The site on this hydrogenase maturation protease, from the Parcubacteria group, poses a mixed chemical problem. Exposed aromatic rings sit among acidic and basic side chains, so a binder has to cover greasy surface without stranding the charges beside it.

Target sequence: MKIFVFGNPDLDFDSLPLRILPELKKRLPKINFEIKDPNEEWDFFENELIIIDTVVGIDKPTVFDNLENFSAPPRVSAHDFDAYTNLKYLQKIGKIKKIKIIGIPPKIPEKEAIESAIKIISN

Starting minibinder, 77 residues: STAERRERTREFLRLAIEYAKNRDASVAAYIKRSLDIVNALDDLDADQLRMRVRLVYERMQRRLPRNEVERFAPYLN

Predicted structure:
Amino acid sequence: MKIFVFGNPDLDFDSLPLRILPELKKRLPKINFEIKDPNEEWDFFENELIIIDTVVGIDKPTVFDNLENFSAPPRVSAHDFDAYTNLKYLQKIGKIKKIKIIGIPPKIPEKEAIESAIKIISN
Amino acid sequence: STAERRERTREFLRLAIEYAKNRDASVAAYIKRSLDIVNALDDLDADQLRMRVRLVYERMQRRLPRNEVERFAPYLN
Repeated sequence: MKIFVFGNPDLDFDSLPLRILPELKKRLPKINFEIKDPNEEWDFFENELIIIDTVVGIDKPTVFDNLENFSAPPRVSAHDFDAYTNLKYLQKIGKIKKIKIIGIPPKIPEKEAIESAIKIISN
Repeated sequence: STAERRERTREFLRLAIEYAKNRDASVAAYIKRSLDIVNALDDLDADQLRMRVRLVYERMQRRLPRNEVERFAPYLN
């Protein structure tokens, strides 16, 4: 299983997914976590894409299984809304068939983010 | 006005591809992908189209001569 992680370590509000990543790797060693820039071109051939991203306006880590919440202002994702337009394009041309977003609120304790993310990833 | 914005966005992207294609292949490929996105997604609103122009313009500024790229600045409007 491969999971992409979005984030910017230099921005407090966008660093939590990256800060919890070492513990996620330790607790879930069979999962391939890759840090990705959402604005880069990806050579992606998988049927399903799973992303961990900072999401504003949620109280706790939350699963989203479509892109509609991220493509229009005001944005839910902490990242450039056009990054999610790029993903919508890839889905429309058939390079991605299913997408799941594990949204992490920007202001929760790291331990809460870790435990919630593990529960979501593990079922 | 969204139709006018889309037409202006496509105009910018086509001119930018022509400028970039013999100068920086990576930038030209990025601009071509942006044009493909604009052509494929018919529900982009005016703000999304403006943002696409800004992203392309900023990518050009990073890789191409600033004095030449600035000629495209009117498209940011």

The binder's second helix and the loop after it face the target's Glu41, Asn86, Lys88, Tyr89 and Lys92, while its third helix meets the target's Phe81 and Asp82. Every structure and every effect on binding here is computed, not measured. Each mutant is built on the running best and compared with it.

## Position 51

What does M51Y do to the binder's affinity for the target?

Result: Nothing meaningful; predicted affinity holds steady. Methionine packs against the target's Phe81, and tyrosine keeps that contact while also reaching Asp82. The extra touch brings no clear gain, so Met51 stays for now.

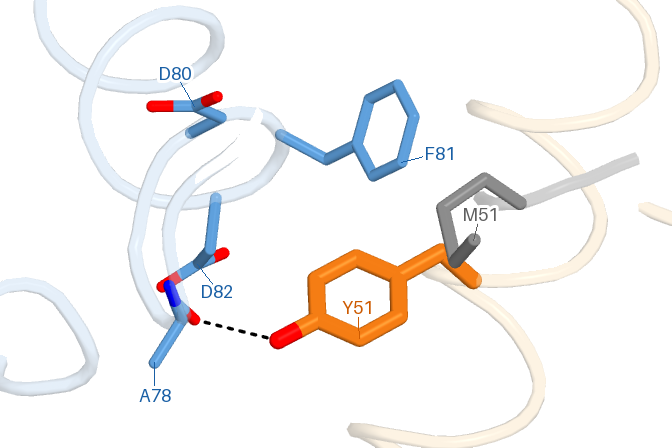
M51Y near the target's Phe81 and Asp82, with the old side chain gray, the new one orange and target residues blue. These views use one predicted model apiece and draw its polar contacts as dashes; the text goes by what most predictions agree on, which may be fewer bonds.

## Positions 33, 51 and 52

After R33Y, M51Q and R52N, does binding go down?

Result: No, it is predicted to go up, and this becomes the running best. Arg33 pairs with the target's Glu41, whereas tyrosine lies across Glu40, Glu41, Asn86 and Tyr89 and hydrogen-bonds to Asn86. Gln51 stays on the target's Phe81, and Asn52 joins it, giving up arginine's salt bridge to Asp82. The binder's Tyr30 and Arg59 also gain contacts. Tyrosine's broad footprint is a plausible contributor, but the three replacements share the credit.

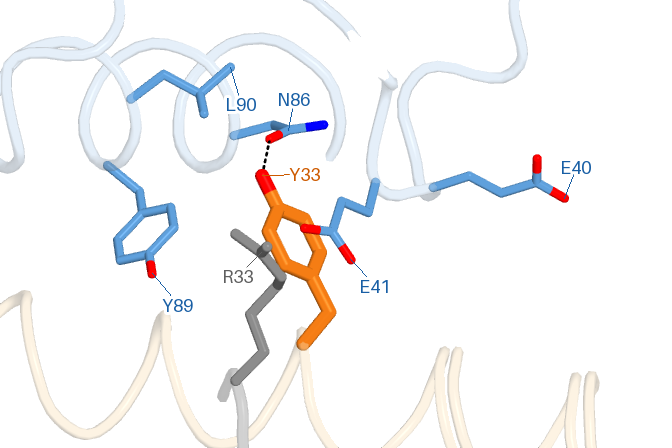
R33Y with the target's Glu40, Glu41, Asn86 and Tyr89.

## Position 36

Weaker or stronger: the binder with D36Y?

Result: Much weaker, by prediction. Asp36 only grazes the target's Tyr89, yet with tyrosine here the binder finds no reliable placement. A bulky ring may not fit, though there are no contacts to confirm that.

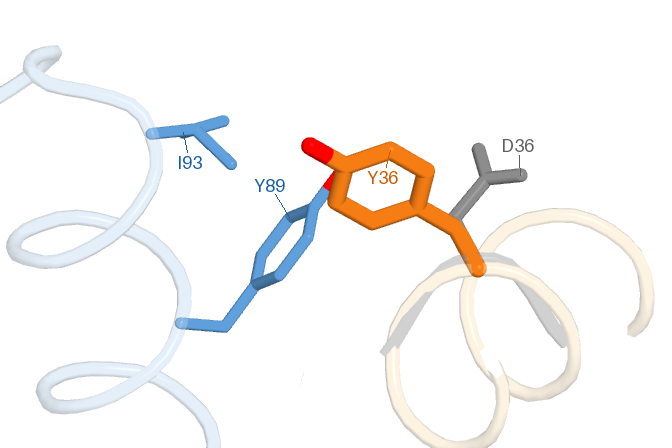
D36Y, laid onto the earlier design's pose, near the target's Tyr89 and Ile93.

## Positions 29 and 33

Would you expect A29E with Y33R to destabilise the complex?

Result: Yes, the predicted complex is strongly destabilised. Ala29 has no steady target contact, but Tyr33 has a whole network, and the mutant cannot be placed with confidence. The starting design accommodates Arg33, so arginine alone may not explain this; Glu29 also adds negative charge to a binder facing an acidic patch.

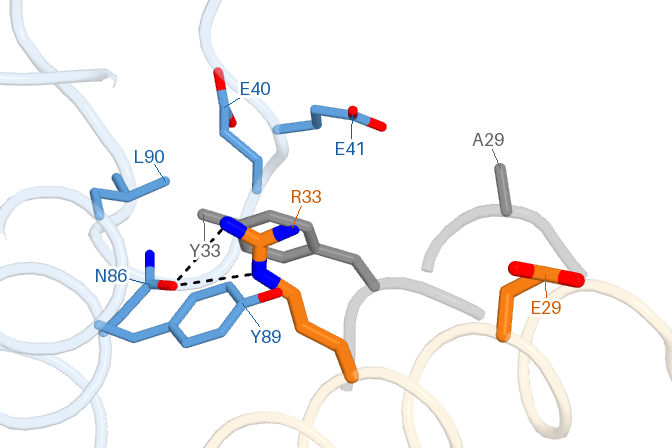
Y33R and A29E with the target's Glu40, Glu41, Asn86 and Tyr89.

## Positions 36 and 55

How would D36K with L55N change the interaction?

Result: It is predicted to strengthen it, and both replacements join the running best. Lys36 forms a salt bridge with the target's Glu41, which aspartate cannot do. Position 55 trades leucine's packing on the target's Phe81 for a hydrogen bond to Asp82, and the binder's Asp42 picks up the target's Lys92. Both new side chains suit acidic neighbours, though their effects cannot be separated.

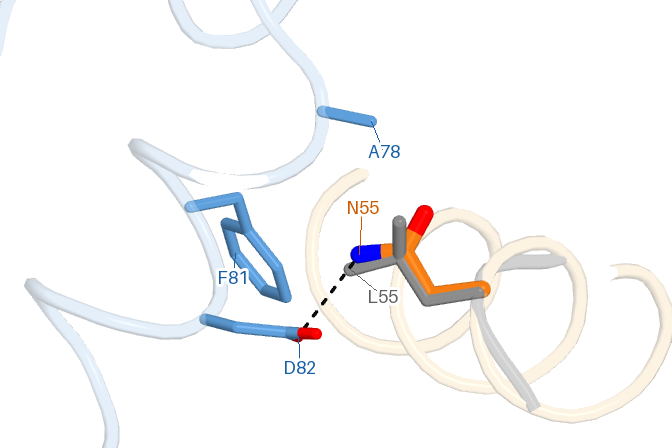
L55N near the target's Ala78, Phe81 and Asp82, with the old binder laid onto the new pose.

## Positions 48 and 55

Should Q48D and N55F go into an affinity-maturation round?

Result: No; they are predicted to undermine binding. Asp48 keeps glutamine's contact with the target's Phe81 and adds a salt bridge to Arg75. Phe55 packs on the target's Phe81 and Asp82 but cannot make asparagine's hydrogen bond, a loss that may outweigh the new charge pair.

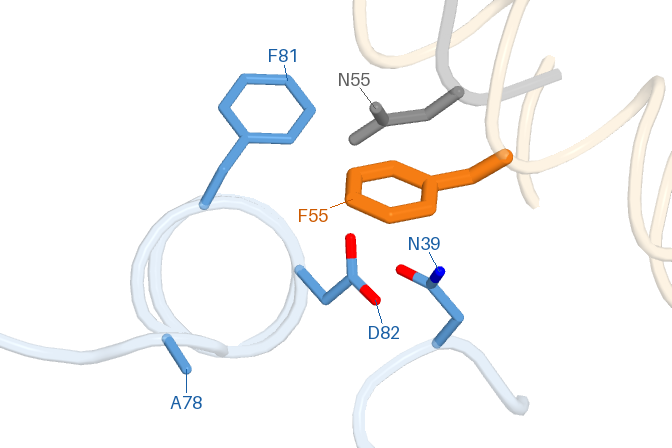
N55F with the target's Ala78, Phe81 and Asp82.

## Positions 33 and 51

What do Y33W and Q51N do to affinity?

Result: They lower predicted affinity sharply. Tryptophan covers the same target residues as tyrosine but lacks the hydrogen bond to Asn86, while Asn51 still touches the target's Phe81. The binder's Lys36 and Asp42 both lose their salt bridges, suggesting that the pair unsettles the wider fit.

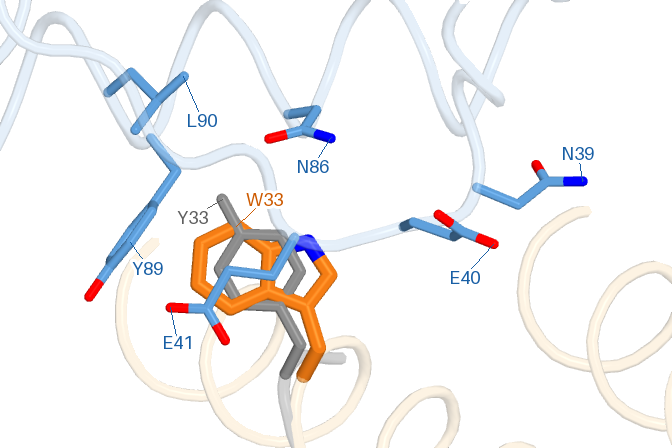
Y33W with the target's Glu40, Glu41, Asn86 and Tyr89.

## Position 43

Does binding drop after D43F?

Result: No, predicted binding stays level. Aspartate's salt bridge with the target's Lys88 gives way to phenylalanine packing on Tyr84 and Lys88. One kind of contact apparently pays for the other, and Asp43 is retained.

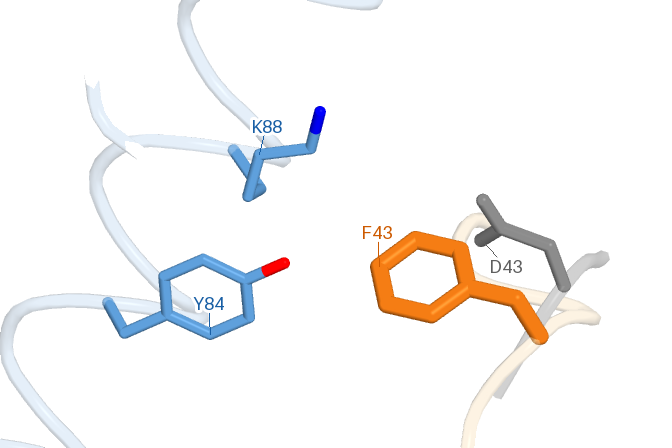
D43F beside the target's Tyr84 and Lys88.

## Positions 37 and 41

Weaker or stronger: the binder with I37L and L41A?

Result: Far weaker in the prediction. Leu37 meets the target's Thr85, Asn86 and Tyr89, just as isoleucine does. Leu41 packs on the target's Thr85 and Lys88, but alanine only brushes Thr85, and the binder's Asp42 loses its salt bridge. Lost hydrophobic bulk at 41 is a likely cause, though altered shape at 37 could contribute.

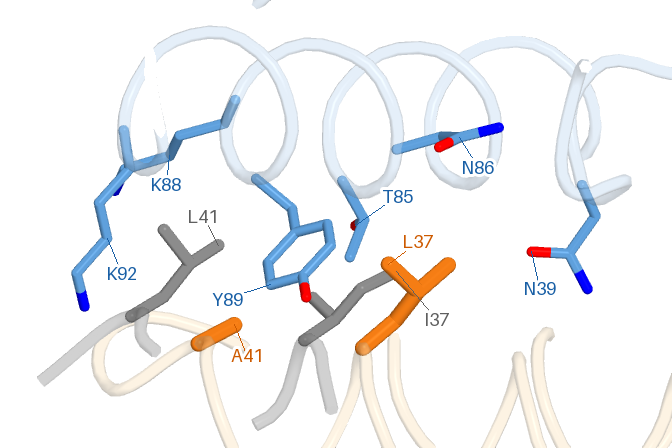
I37L and L41A with the target's Thr85, Asn86, Lys88 and Tyr89.

## Positions 33 and 42

Would you expect Y33F with D42L to destabilise the complex?

Result: Yes, the modelled complex is less stable. Phenylalanine preserves tyrosine's packing but has no hydroxyl for the target's Asn86. Leu42 abandons aspartate's salt bridge to the target's Lys92 and finds no steady partner. Either polar loss could matter.

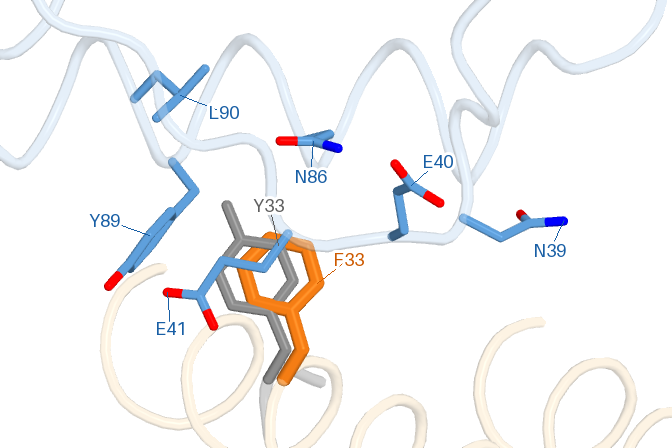
Y33F with the target's Glu40, Glu41, Asn86 and Tyr89.

## Positions 33 and 36

How would Y33K with K36E change the interaction?

Result: It is expected to weaken it. Lys33 takes over the salt bridge to the target's Glu41 and touches Tyr89, but loses tyrosine's hold on Glu40 and Asn86. Glu36 scarcely reaches the target, and the binder's Arg59 loses its salt bridge. Relocating the positive charge seems a poor substitute for having both ring and charge.

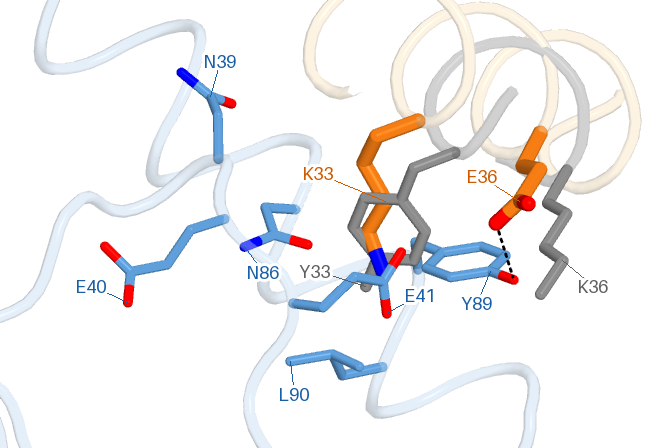
Y33K and K36E near the target's Glu41, Asn86 and Tyr89.

## Position 41

Should L41D be taken forward for affinity maturation?

Result: No; it badly undermines predicted binding. Leucine rests against the target's Thr85 and Lys88, while the aspartate mutant has no dependable binding pose. Despite the nearby target lysines, this spot appears to need nonpolar packing, probably because a carboxylate is costly to shield from water.

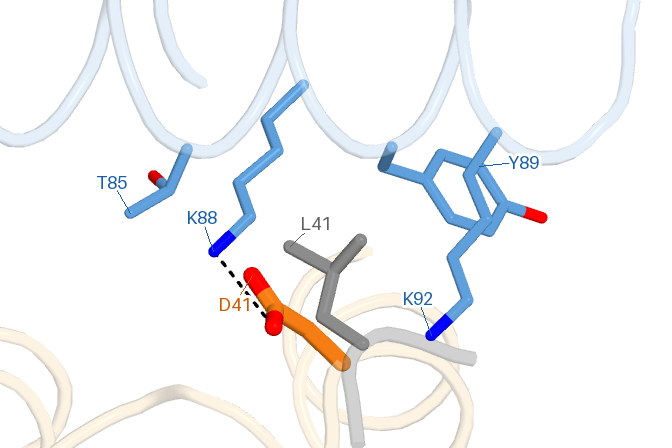
L41D among the target's Thr85, Lys88, Tyr89 and Lys92.

## Position 59

What does R59N do to affinity?

Result: It raises predicted affinity, giving a new running best. Arginine forms a salt bridge with the target's Asp37, while asparagine merely brushes Asn39. The contacts do not explain the gain, but a salt bridge is evidently not always worth keeping.

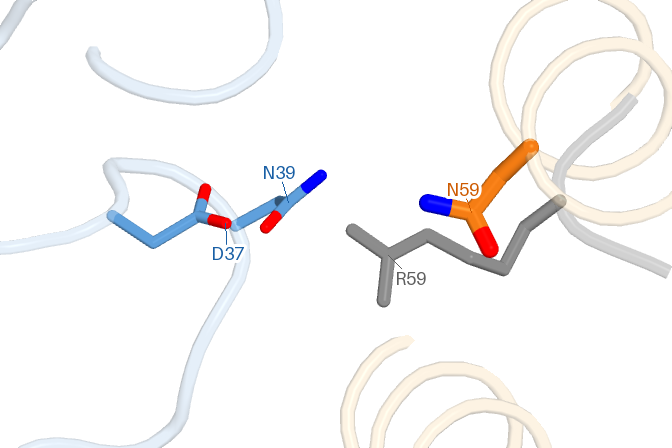
R59N near the target's Asp37 and Asn39.

## Positions 13, 30 and 36

After L13S, Y30L and K36D, does binding go down?

Result: Yes, predicted binding falls steeply. Leu30 loses tyrosine's contact with the target's Asn39, and Asp36 loses lysine's bridge to Glu41, putting like charges near each other. Position 13 has no steady target contact either way, though serine might loosen the binder's fold. No single replacement can be blamed.

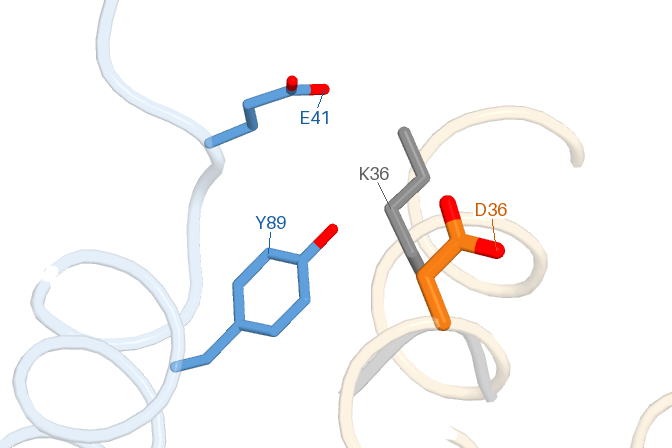
K36D with the target's Glu41 and Tyr89.

## Positions 37, 43 and 48

Weaker or stronger: the binder with I37M, D43P and Q48A?

Result: Predicted to be much weaker. Met37 keeps isoleucine's contacts with the target's Thr85 and Tyr89 and adds Asn86. However, Pro43 gives up the salt bridge to the target's Lys88, and Ala48 hardly reaches Phe81. The binder's Lys36 and Asp42 lose their bridges too, so the damage looks widely spread.

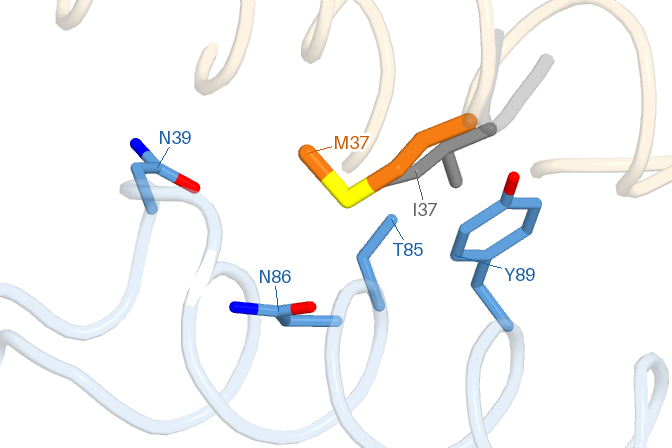
I37M with the target's Thr85, Asn86 and Tyr89.

## Position 55

Would you expect N55Y to destabilise the complex?

Result: Yes, the prediction is a large loss of stability. In the running best, Asn55 hydrogen-bonds to the target's Asp82 and the backbone of Ala78. Tyrosine only packs on Asp82. This lone replacement suggests that a compact amide serves these polar partners much better than a large ring.

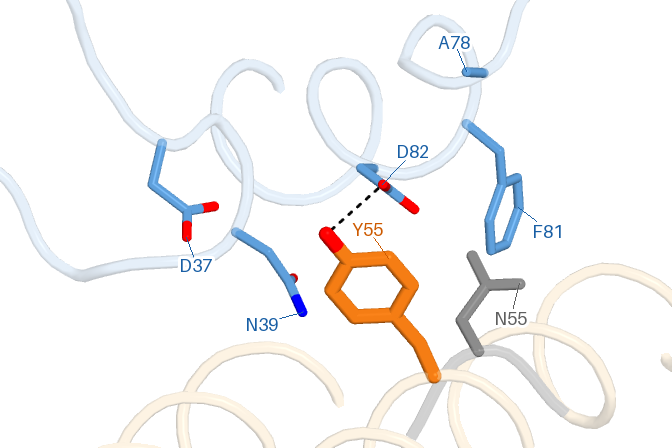
N55Y with the target's Ala78, Phe81 and Asp82.

## Positions 25 and 30

How would A25P with Y30L change the interaction?

Result: It strengthens the modelled interaction, and the pair enters the running best. Leu30 packs on the target's Asn39 and Glu40, where tyrosine meets only Asn39, and the binder's Ile37 regains the target's Asn86. Position 25 makes no steady contact, so proline may act through the helix's shape. Y30L also appears in the weaker mutant with L13S and K36D, showing how much accompanying replacements matter.

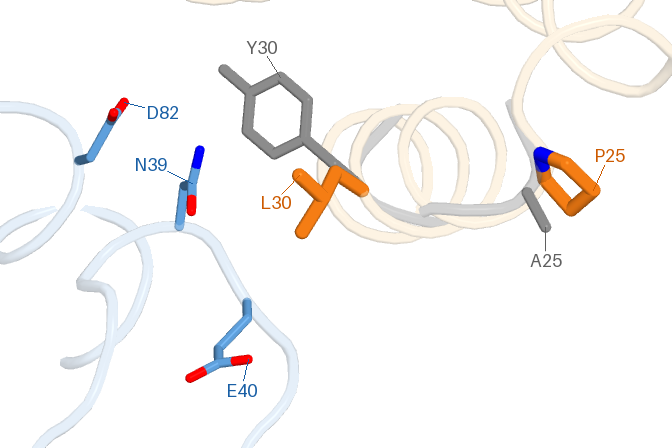
Y30L and A25P with the target's Asn39, Glu40 and Asp82.

## Positions 37 and 55

Do I37V and N55I belong in an affinity-maturation round?

Result: No; predicted binding suffers greatly. The shorter Val37 keeps the target's Thr85 and Tyr89 but loses Asn86. Ile55 packs on the target's Asn39 and Asp82 without either of asparagine's hydrogen bonds. The binder's Leu30 and Asn52 also lose their contacts, suggesting a poorer fit along both helices.

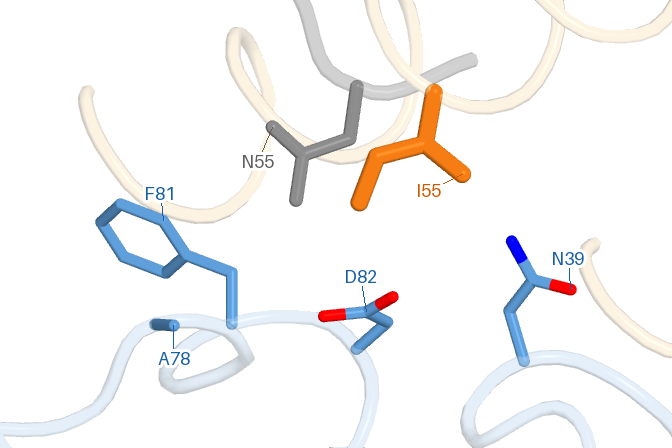
N55I with the target's Asn39, Ala78, Phe81 and Asp82.

## What this target wants

The best design carries A25P, Y30L, R33Y, D36K, M51Q, R52N, L55N and R59N. It has a confidently modelled interface and is predicted to bind far better than the start.

Final sequence: STAERRERTREFLRLAIEYAKNRDPSVAALIKYSLKIVNALDDLDADQLRQNVRNVYENMQRRLPRNEVERFAPYLN

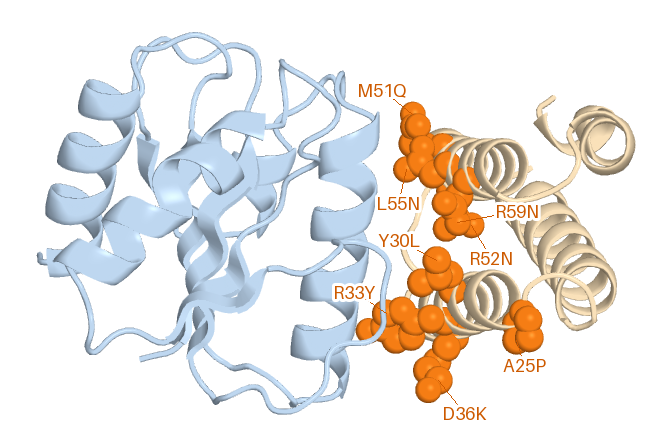
The whole final complex, with the target pale blue, the binder pale orange and side chains that differ from the start as orange spheres.

The predictions favor nonpolar packing around the target's Thr85 and Tyr89, supplied by the binder's Ile37, Ala40 and Leu41. Beside it, they favor a tyrosine at binder position 33, whose ring spans the target's Glu40, Glu41 and Tyr89 and whose hydroxyl can bond to Asn86. Leu30 extends that packing to the target's Asn39.

Around this patch, the favored binder pairs Lys36 with the target's Glu41 and Asp42 with its Lys92. Binder position 43 accepts either aspartate or phenylalanine against the target's Lys88. On the third helix the predictions favor amides: Gln48, Gln51 and Asn52 around the target's Phe81, Asn55 hydrogen-bonding to its Ala78 and Asp82, and asparagine over arginine at 59.

The clearest things to avoid, each predicted to be very costly on its own, are aspartate at binder position 41 and tyrosine at 36 or 55. Evidence from combined replacements also argues against shrinking Leu41, exchanging Tyr33 or Ile37, returning an acid to 36, or putting a hydrophobic side chain in place of Asn55.